# Designing a minibinder for a septum formation-related protein

The binder covers a surface where a helix of the target lies beside an exposed strand, with loops on either side. The target is a septum formation-related domain-containing protein from Acidimicrobiia, possibly a single domain of it, and the binder has 63 residues.

Target sequence: MKFAVVALCALLGITGCTTDRSASFGDQSVRDSSGRITSGGKVGVLRLMPGDCFILGADEIEVVDGVPCEDDHNAEVFSIFELASTDWPGSRAVAQVAEKGCVDRFRGATGHAFDPVHVAITGYAPSEQSWGDDRKVLCVVTTHDLGSVRGRVTK

Starting binder: MLLREYKTPNIHITRYLIRRDDGRLYVLRIEEVEDENGNVKFSFLPYLYDPKDPFKYKSPYEQ

All structures and binding effects described here are computed, and none is measured. Each mutant is made from the current lead, initially the starting binder, and its changes carry forward only if it takes over that role.

## Around the target helix

Does Asp22→Tyr with Leu28→His gain affinity? No, predicted affinity falls. Leu28, on the binder's third strand, rests against target Glu99, while loop residue Asp22 only grazes target Pro116. The mutant cannot be placed reliably, perhaps because histidine is too polar for leucine's spot.

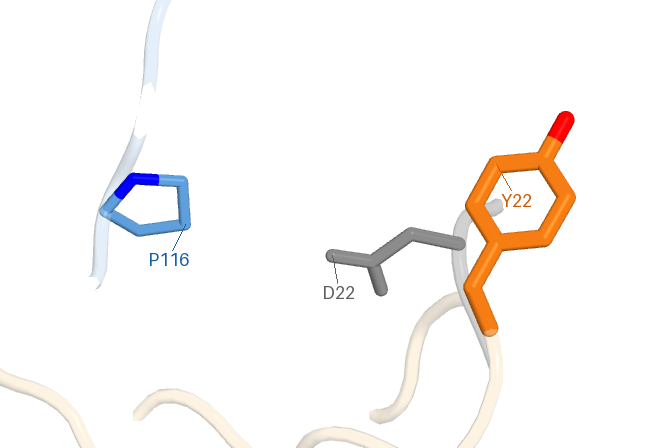
Asp22→Tyr overlaid on the earlier pose near target Pro116, with the old side chain gray, the new one orange and the target blue. Only one of the repeated predictions is pictured each time, with dashes for its possible hydrogen bonds; the text follows the consensus of the predictions, so the two can differ.

Do Arg20→Ile and Asn39→Thr make the binder bind better? No, it is predicted to bind worse. Arg20 forms a salt bridge from the second strand to target Glu99, whereas Asn39 is peripheral. The new pose is uncertain, but isoleucine cannot pair charges, which may explain the loss.

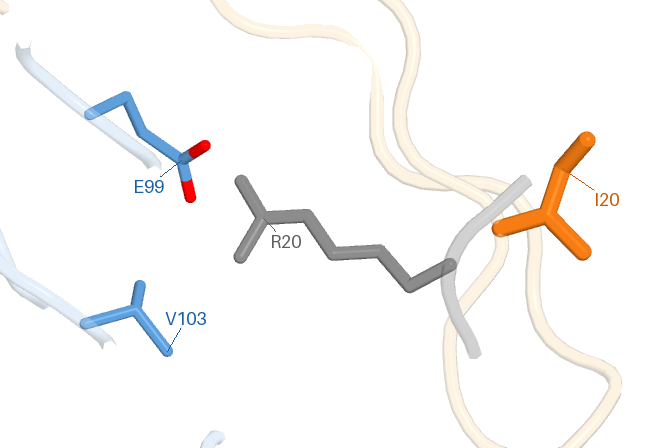
Arg20→Ile overlaid on the earlier pose, with target Glu99 and Val103.

Does Tyr16→Thr leave binding intact? Yes, predicted binding is essentially untouched. Position 16 lets go of target Arg92, but the binder shifts and its Thr14 hydrogen-bonds to that arginine, possibly compensating. The current lead keeps Tyr16.

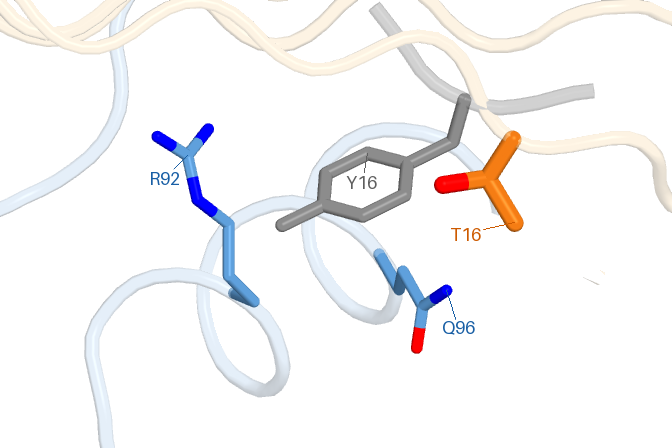
Tyr16→Thr beside target Arg92 and Gln96.

## The paired strands and nearby loops

How do Phe42→Tyr and Ser43→Asn rate for binding? Harmful, the prediction suggests. Phe42, on the fourth strand, pairs its backbone with target Ala125 and nestles among target Ser91, Ala95 and Pro126. Ser43 meets target Tyr124. No dependable pose emerges, and an added hydroxyl may suit that largely nonpolar niche poorly.

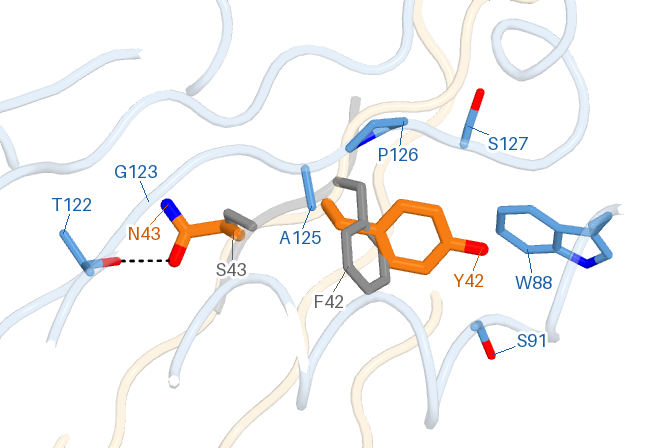
Phe42→Tyr and Ser43→Asn near target Ser91, Ala125 and Pro126.

Is Phe42→Thr with Phe44→Leu a gain in affinity? No, modelled affinity drops. Phe44 lies between helix and strand, touching target Ala98, Gly123 and Val137, among others. Two smaller side chains probably underfill this groove, although their contacts are unresolved.

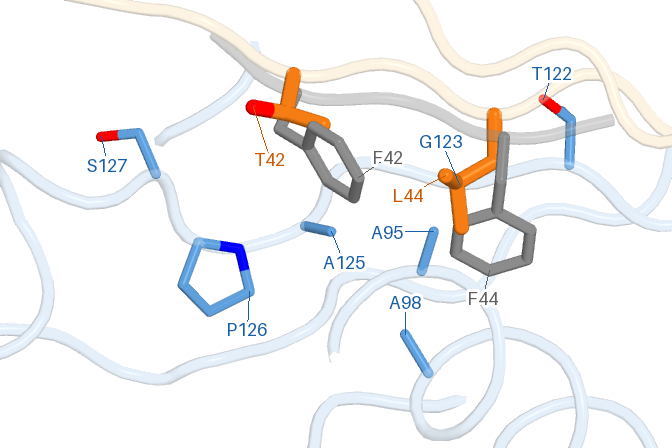
Phe42→Thr and Phe44→Leu near target Ala95, Ala98 and Ala125.

Do Phe42→Tyr and Phe44→Met improve binding? No, weaker binding is expected, with no settled pose. Methionine stays hydrophobic but lacks the flat ring that lies over target Gly123. Either change could be responsible.

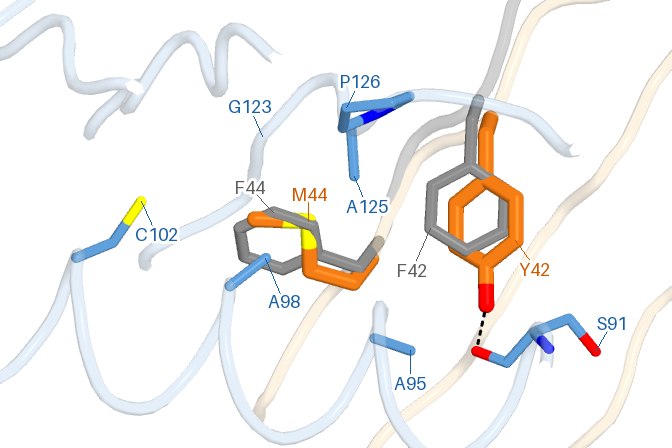
Phe42→Tyr and Phe44→Met near target Ala95, Cys102 and Gly123.

Does binding survive Glu36→Asp, Phe42→Lys and Leu48→Lys intact? No, it is predicted to suffer. Glu36 touches target Thr19, and Leu48 covers target Pro116 and Val117. The mutant's placement is unclear, but putting charges at two hydrophobic contacts is plausibly costly.

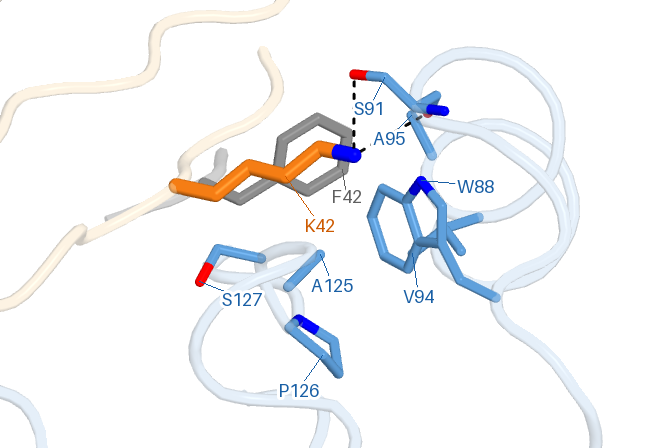
Phe42→Lys near target Trp88, Val94 and Ala125.

What is the verdict on Phe44→Val with Leu48→Trp? Most likely harmful to binding, as modelled. Valine may leave a gap in the groove, while tryptophan may crowd target Pro116. Without a trustworthy pose, both remain guesses.

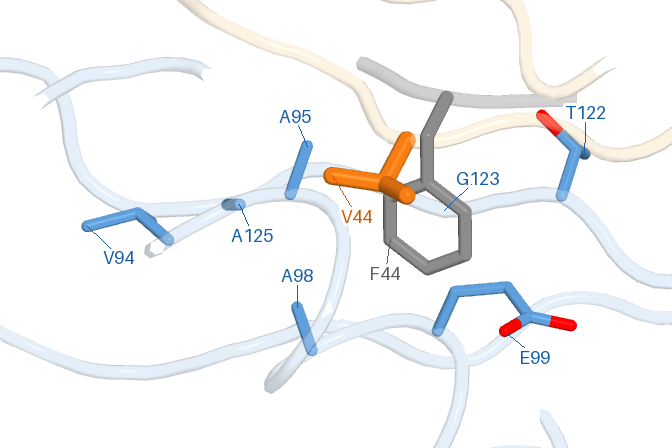
Phe44→Val overlaid on the earlier pose, with target Ala98, Glu99 and Gly123.

Is Tyr57→Phe a gain-of-affinity change? No, predicted affinity is about the same. Either ring in this binder loop leans on target His144, so the hydroxyl seems dispensable. Tyr57 stays.

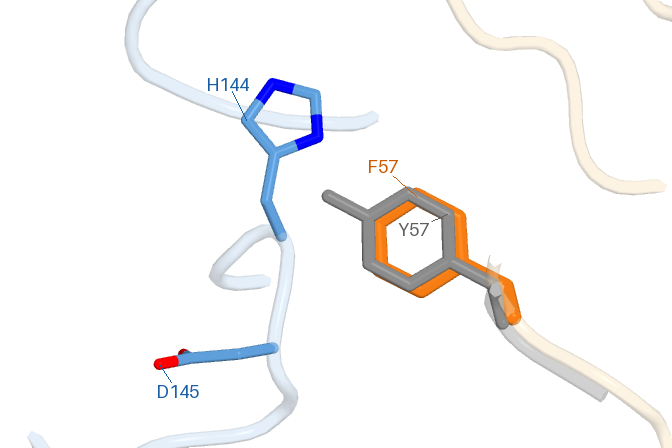
Tyr57→Phe beside target His144 and Asp145.

Do Phe42→Arg, Leu48→Phe and Pro60→Trp tighten binding? No, computed binding weakens, and the pose becomes uncertain. Arginine brings charge to the niche of Phe42, while bulkier residues replace contacts with target Pro116 and with target Ala58 and Asp59. Their effects cannot be separated.

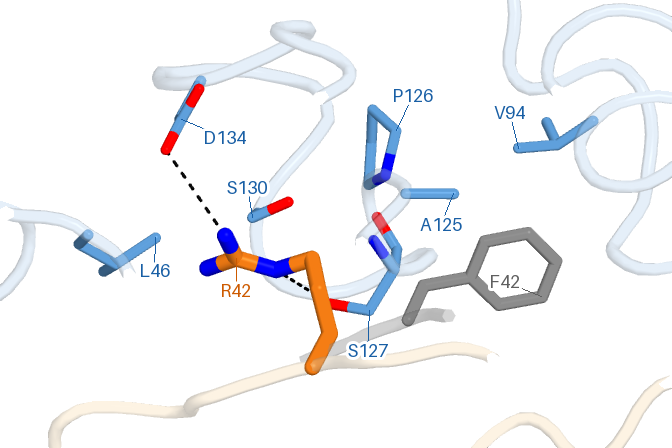
Phe42→Arg near target Val94, Pro126 and Asp134.

## The binder's third strand

Does Glu31→Met leave binding intact? Yes, and predicted binding improves greatly. Glutamate has no lasting target contact, whereas methionine lies against target Glu60 and Ile61. Binder Ile30 also gains contact with target Ser91 and Arg92. The likely benefit is hydrophobic packing and less negative charge beside an acidic loop. This mutant becomes the current lead.

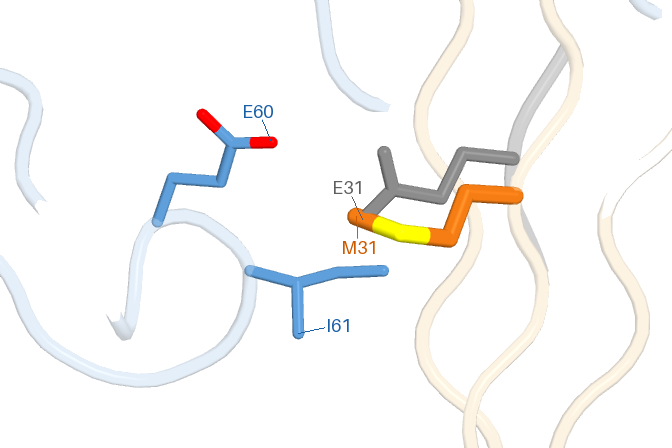
Glu31→Met beside target Glu60 and Ile61.

How do Tyr26→Phe and Glu32→Asp rate? Neutral for predicted binding, so neither is kept. Position 26 loses a marginal contact with target Pro116, and the shorter aspartate gives up a hydrogen bond to target Ser91. Neither interaction appears essential.

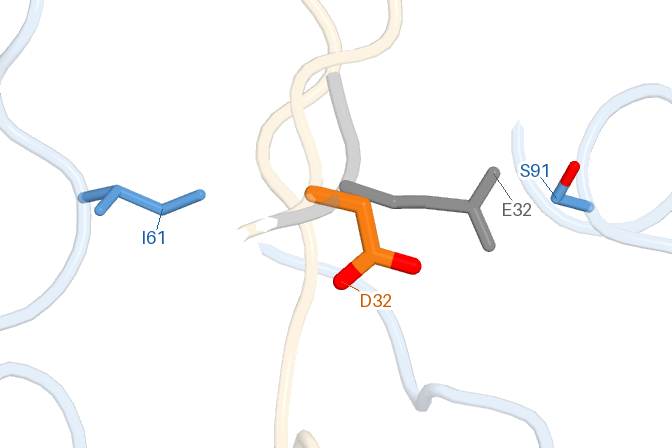
Glu32→Asp with target Ile61 and Ser91.

Does Ile30→His with Tyr57→Glu raise affinity? No, predicted affinity falls sharply. Ile30 sits against target Ser91, Arg92 and Ala95, and Tyr57 hydrogen-bonds to the backbone of target His144. The mutant has no reliable pose. A polar ring may disrupt the helix contact, though glutamate could also contribute.

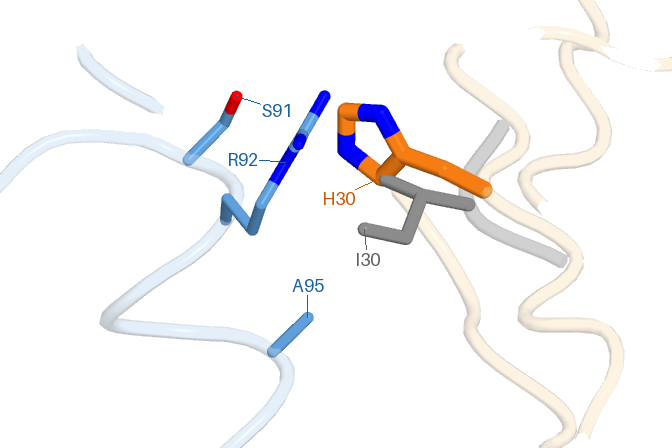
Ile30→His with target Ser91, Arg92 and Ala95.

## Across the sheet and the binder's tail

Do Pro46→Ser, Tyr47→Phe and Pro60→Lys make the binder bind better? Yes, predicted binding goes up. The pose shifts, and position 46 eases away from target Glu99 and Ile121. Previously unengaged, position 47 now meets both and pairs its backbone with target Ile121. Position 60 moves from target Ala58 to a backbone hydrogen bond with target Asp59. Removing proline may help the strands pair, but no mutant isolates this. All three changes carry forward.

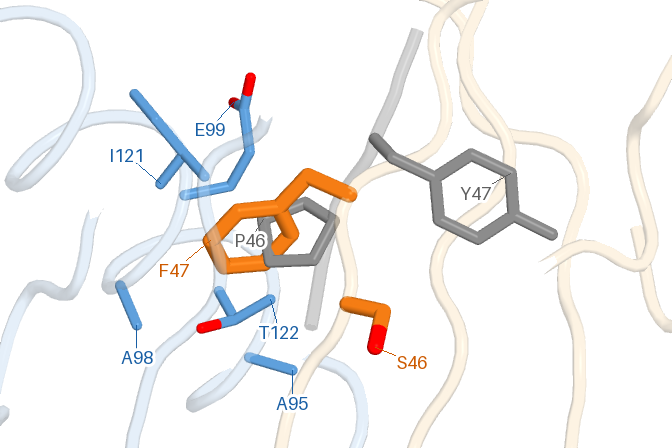
Tyr47→Phe and Pro46→Ser near target Glu99, Ile121 and Thr122, with the old binder overlaid on the new pose.

Do Tyr16→Lys, Asp35→Lys and Tyr49→Phe preserve binding? No, modelled binding is badly impaired, with no clear pose. Asp35 only brushes target Gln129, but Tyr49 hydrogen-bonds to target Glu99. Losing its hydroxyl may hurt, as may placing Lys16 beside the positive target Arg92, where uncharged threonine is tolerated.

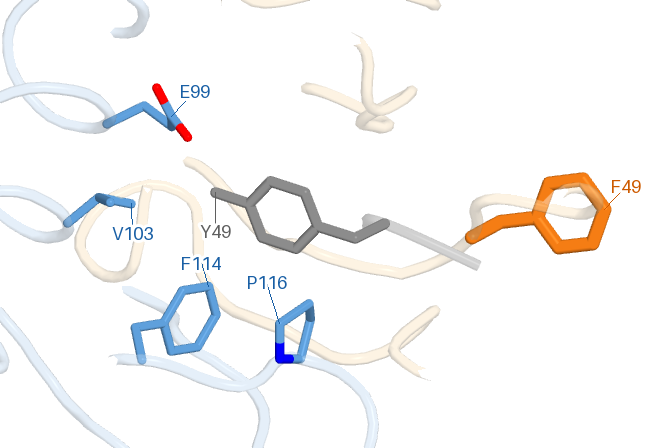
Tyr49→Phe overlaid on the earlier pose, with target Glu99, Phe114 and Pro116.

How should Tyr57→Leu with Ser59→Lys be judged? Most likely neutral for binding, by prediction. Tyr57's hydrogen bonds to target Thr142 and His144 vanish, as does Ser59's to target Asp59, suggesting that these tail contacts add little. The current lead stands.

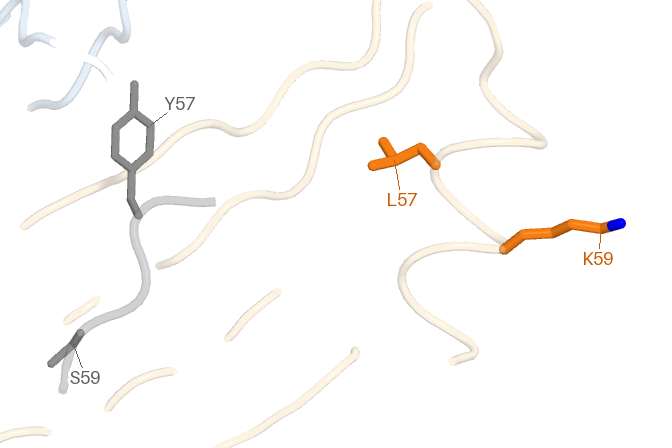
Tyr57→Leu and Ser59→Lys, with the old binder overlaid on the new pose and no target residue close enough to draw.

Is Lys41→His with Phe42→Met a gain in affinity? Yes, predicted affinity improves. Position 41 trades a salt bridge with target Glu62 for a hydrogen bond and also touches target Ile61. Phe42 by now lies against target Ile61, Glu62 and Tyr124. As the pose shifts, Met42 recovers the original contact with target Ser91 and backbone pairing with target Ala125. A flexible hydrophobic chain may fit well here, though the credit is shared. Both changes are kept.

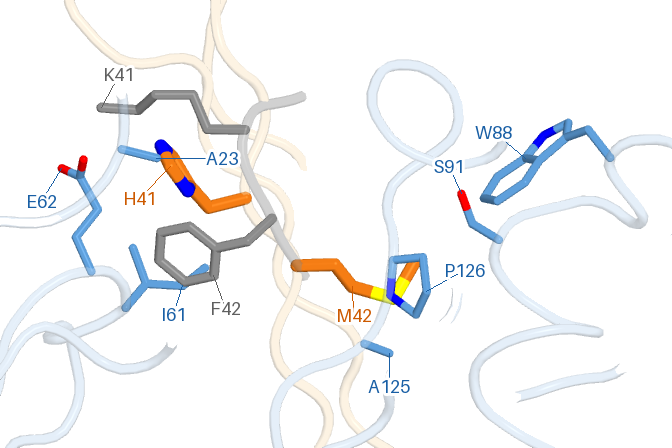
Lys41→His and Phe42→Met near target Ile61, Glu62, Ser91 and Ala125.

Do Thr14→Gln and the reversion Phe47→Tyr strengthen binding? Yes, binding is expected to rise, and both are kept. Position 14 stays clear of the target, and position 47 skims target Ala120 before and after. Binder Met42 gains contact with target Val94, but the changed residues' own contacts do not explain the result.

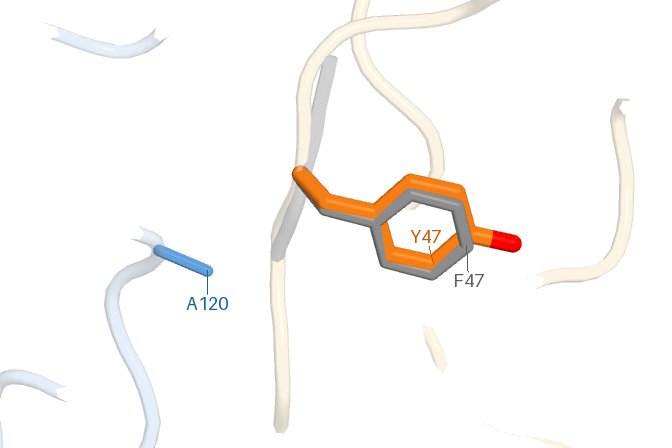
Phe47→Tyr beside target Ala120.

## The whole interface

This last mutant is the best overall and is predicted to bind far better than the start, in a confidently modelled pose. It carries Thr14→Gln, Glu31→Met, Lys41→His, Phe42→Met, Pro46→Ser and Pro60→Lys.

Final binder: MLLREYKTPNIHIQRYLIRRDDGRLYVLRIMEVEDENGNVHMSFLSYLYDPKDPFKYKSKYEQ

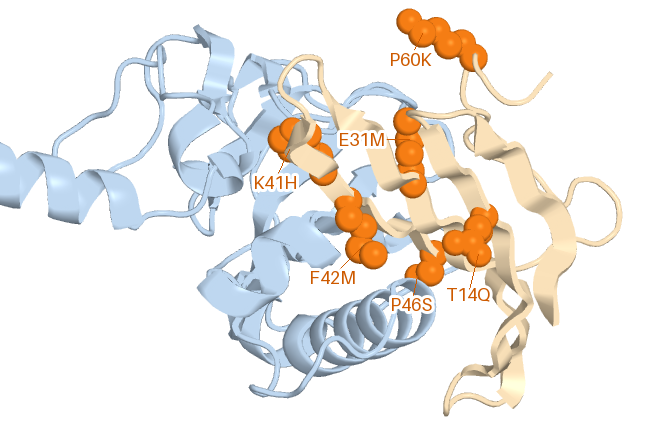
The final complex, with the target pale blue, the binder pale orange and side chains that differ from the start as orange spheres.

The predictions favor a binder strand whose positions 42, 44 and 46 pair with the backbone of target Ala125, Gly123 and Ile121. Hydrophobic side chains fill the adjoining groove: methionine or phenylalanine at 42, and phenylalanine at 44. Binder Leu28 and Ile30 cover the helix, Leu48 covers target Pro116, and Arg20 pairs with target Glu99. The clearest single gain comes from methionine in place of glutamate at 31, beside the target's acidic loop, while tail positions 57 and 59 look more forgiving.

The evidence on what to avoid comes from combined changes. It points away from polar or charged residues at 42, smaller or nonaromatic ones at 44, histidine at 28 or 30, lysine at 16, and loss of the positive charge at 20.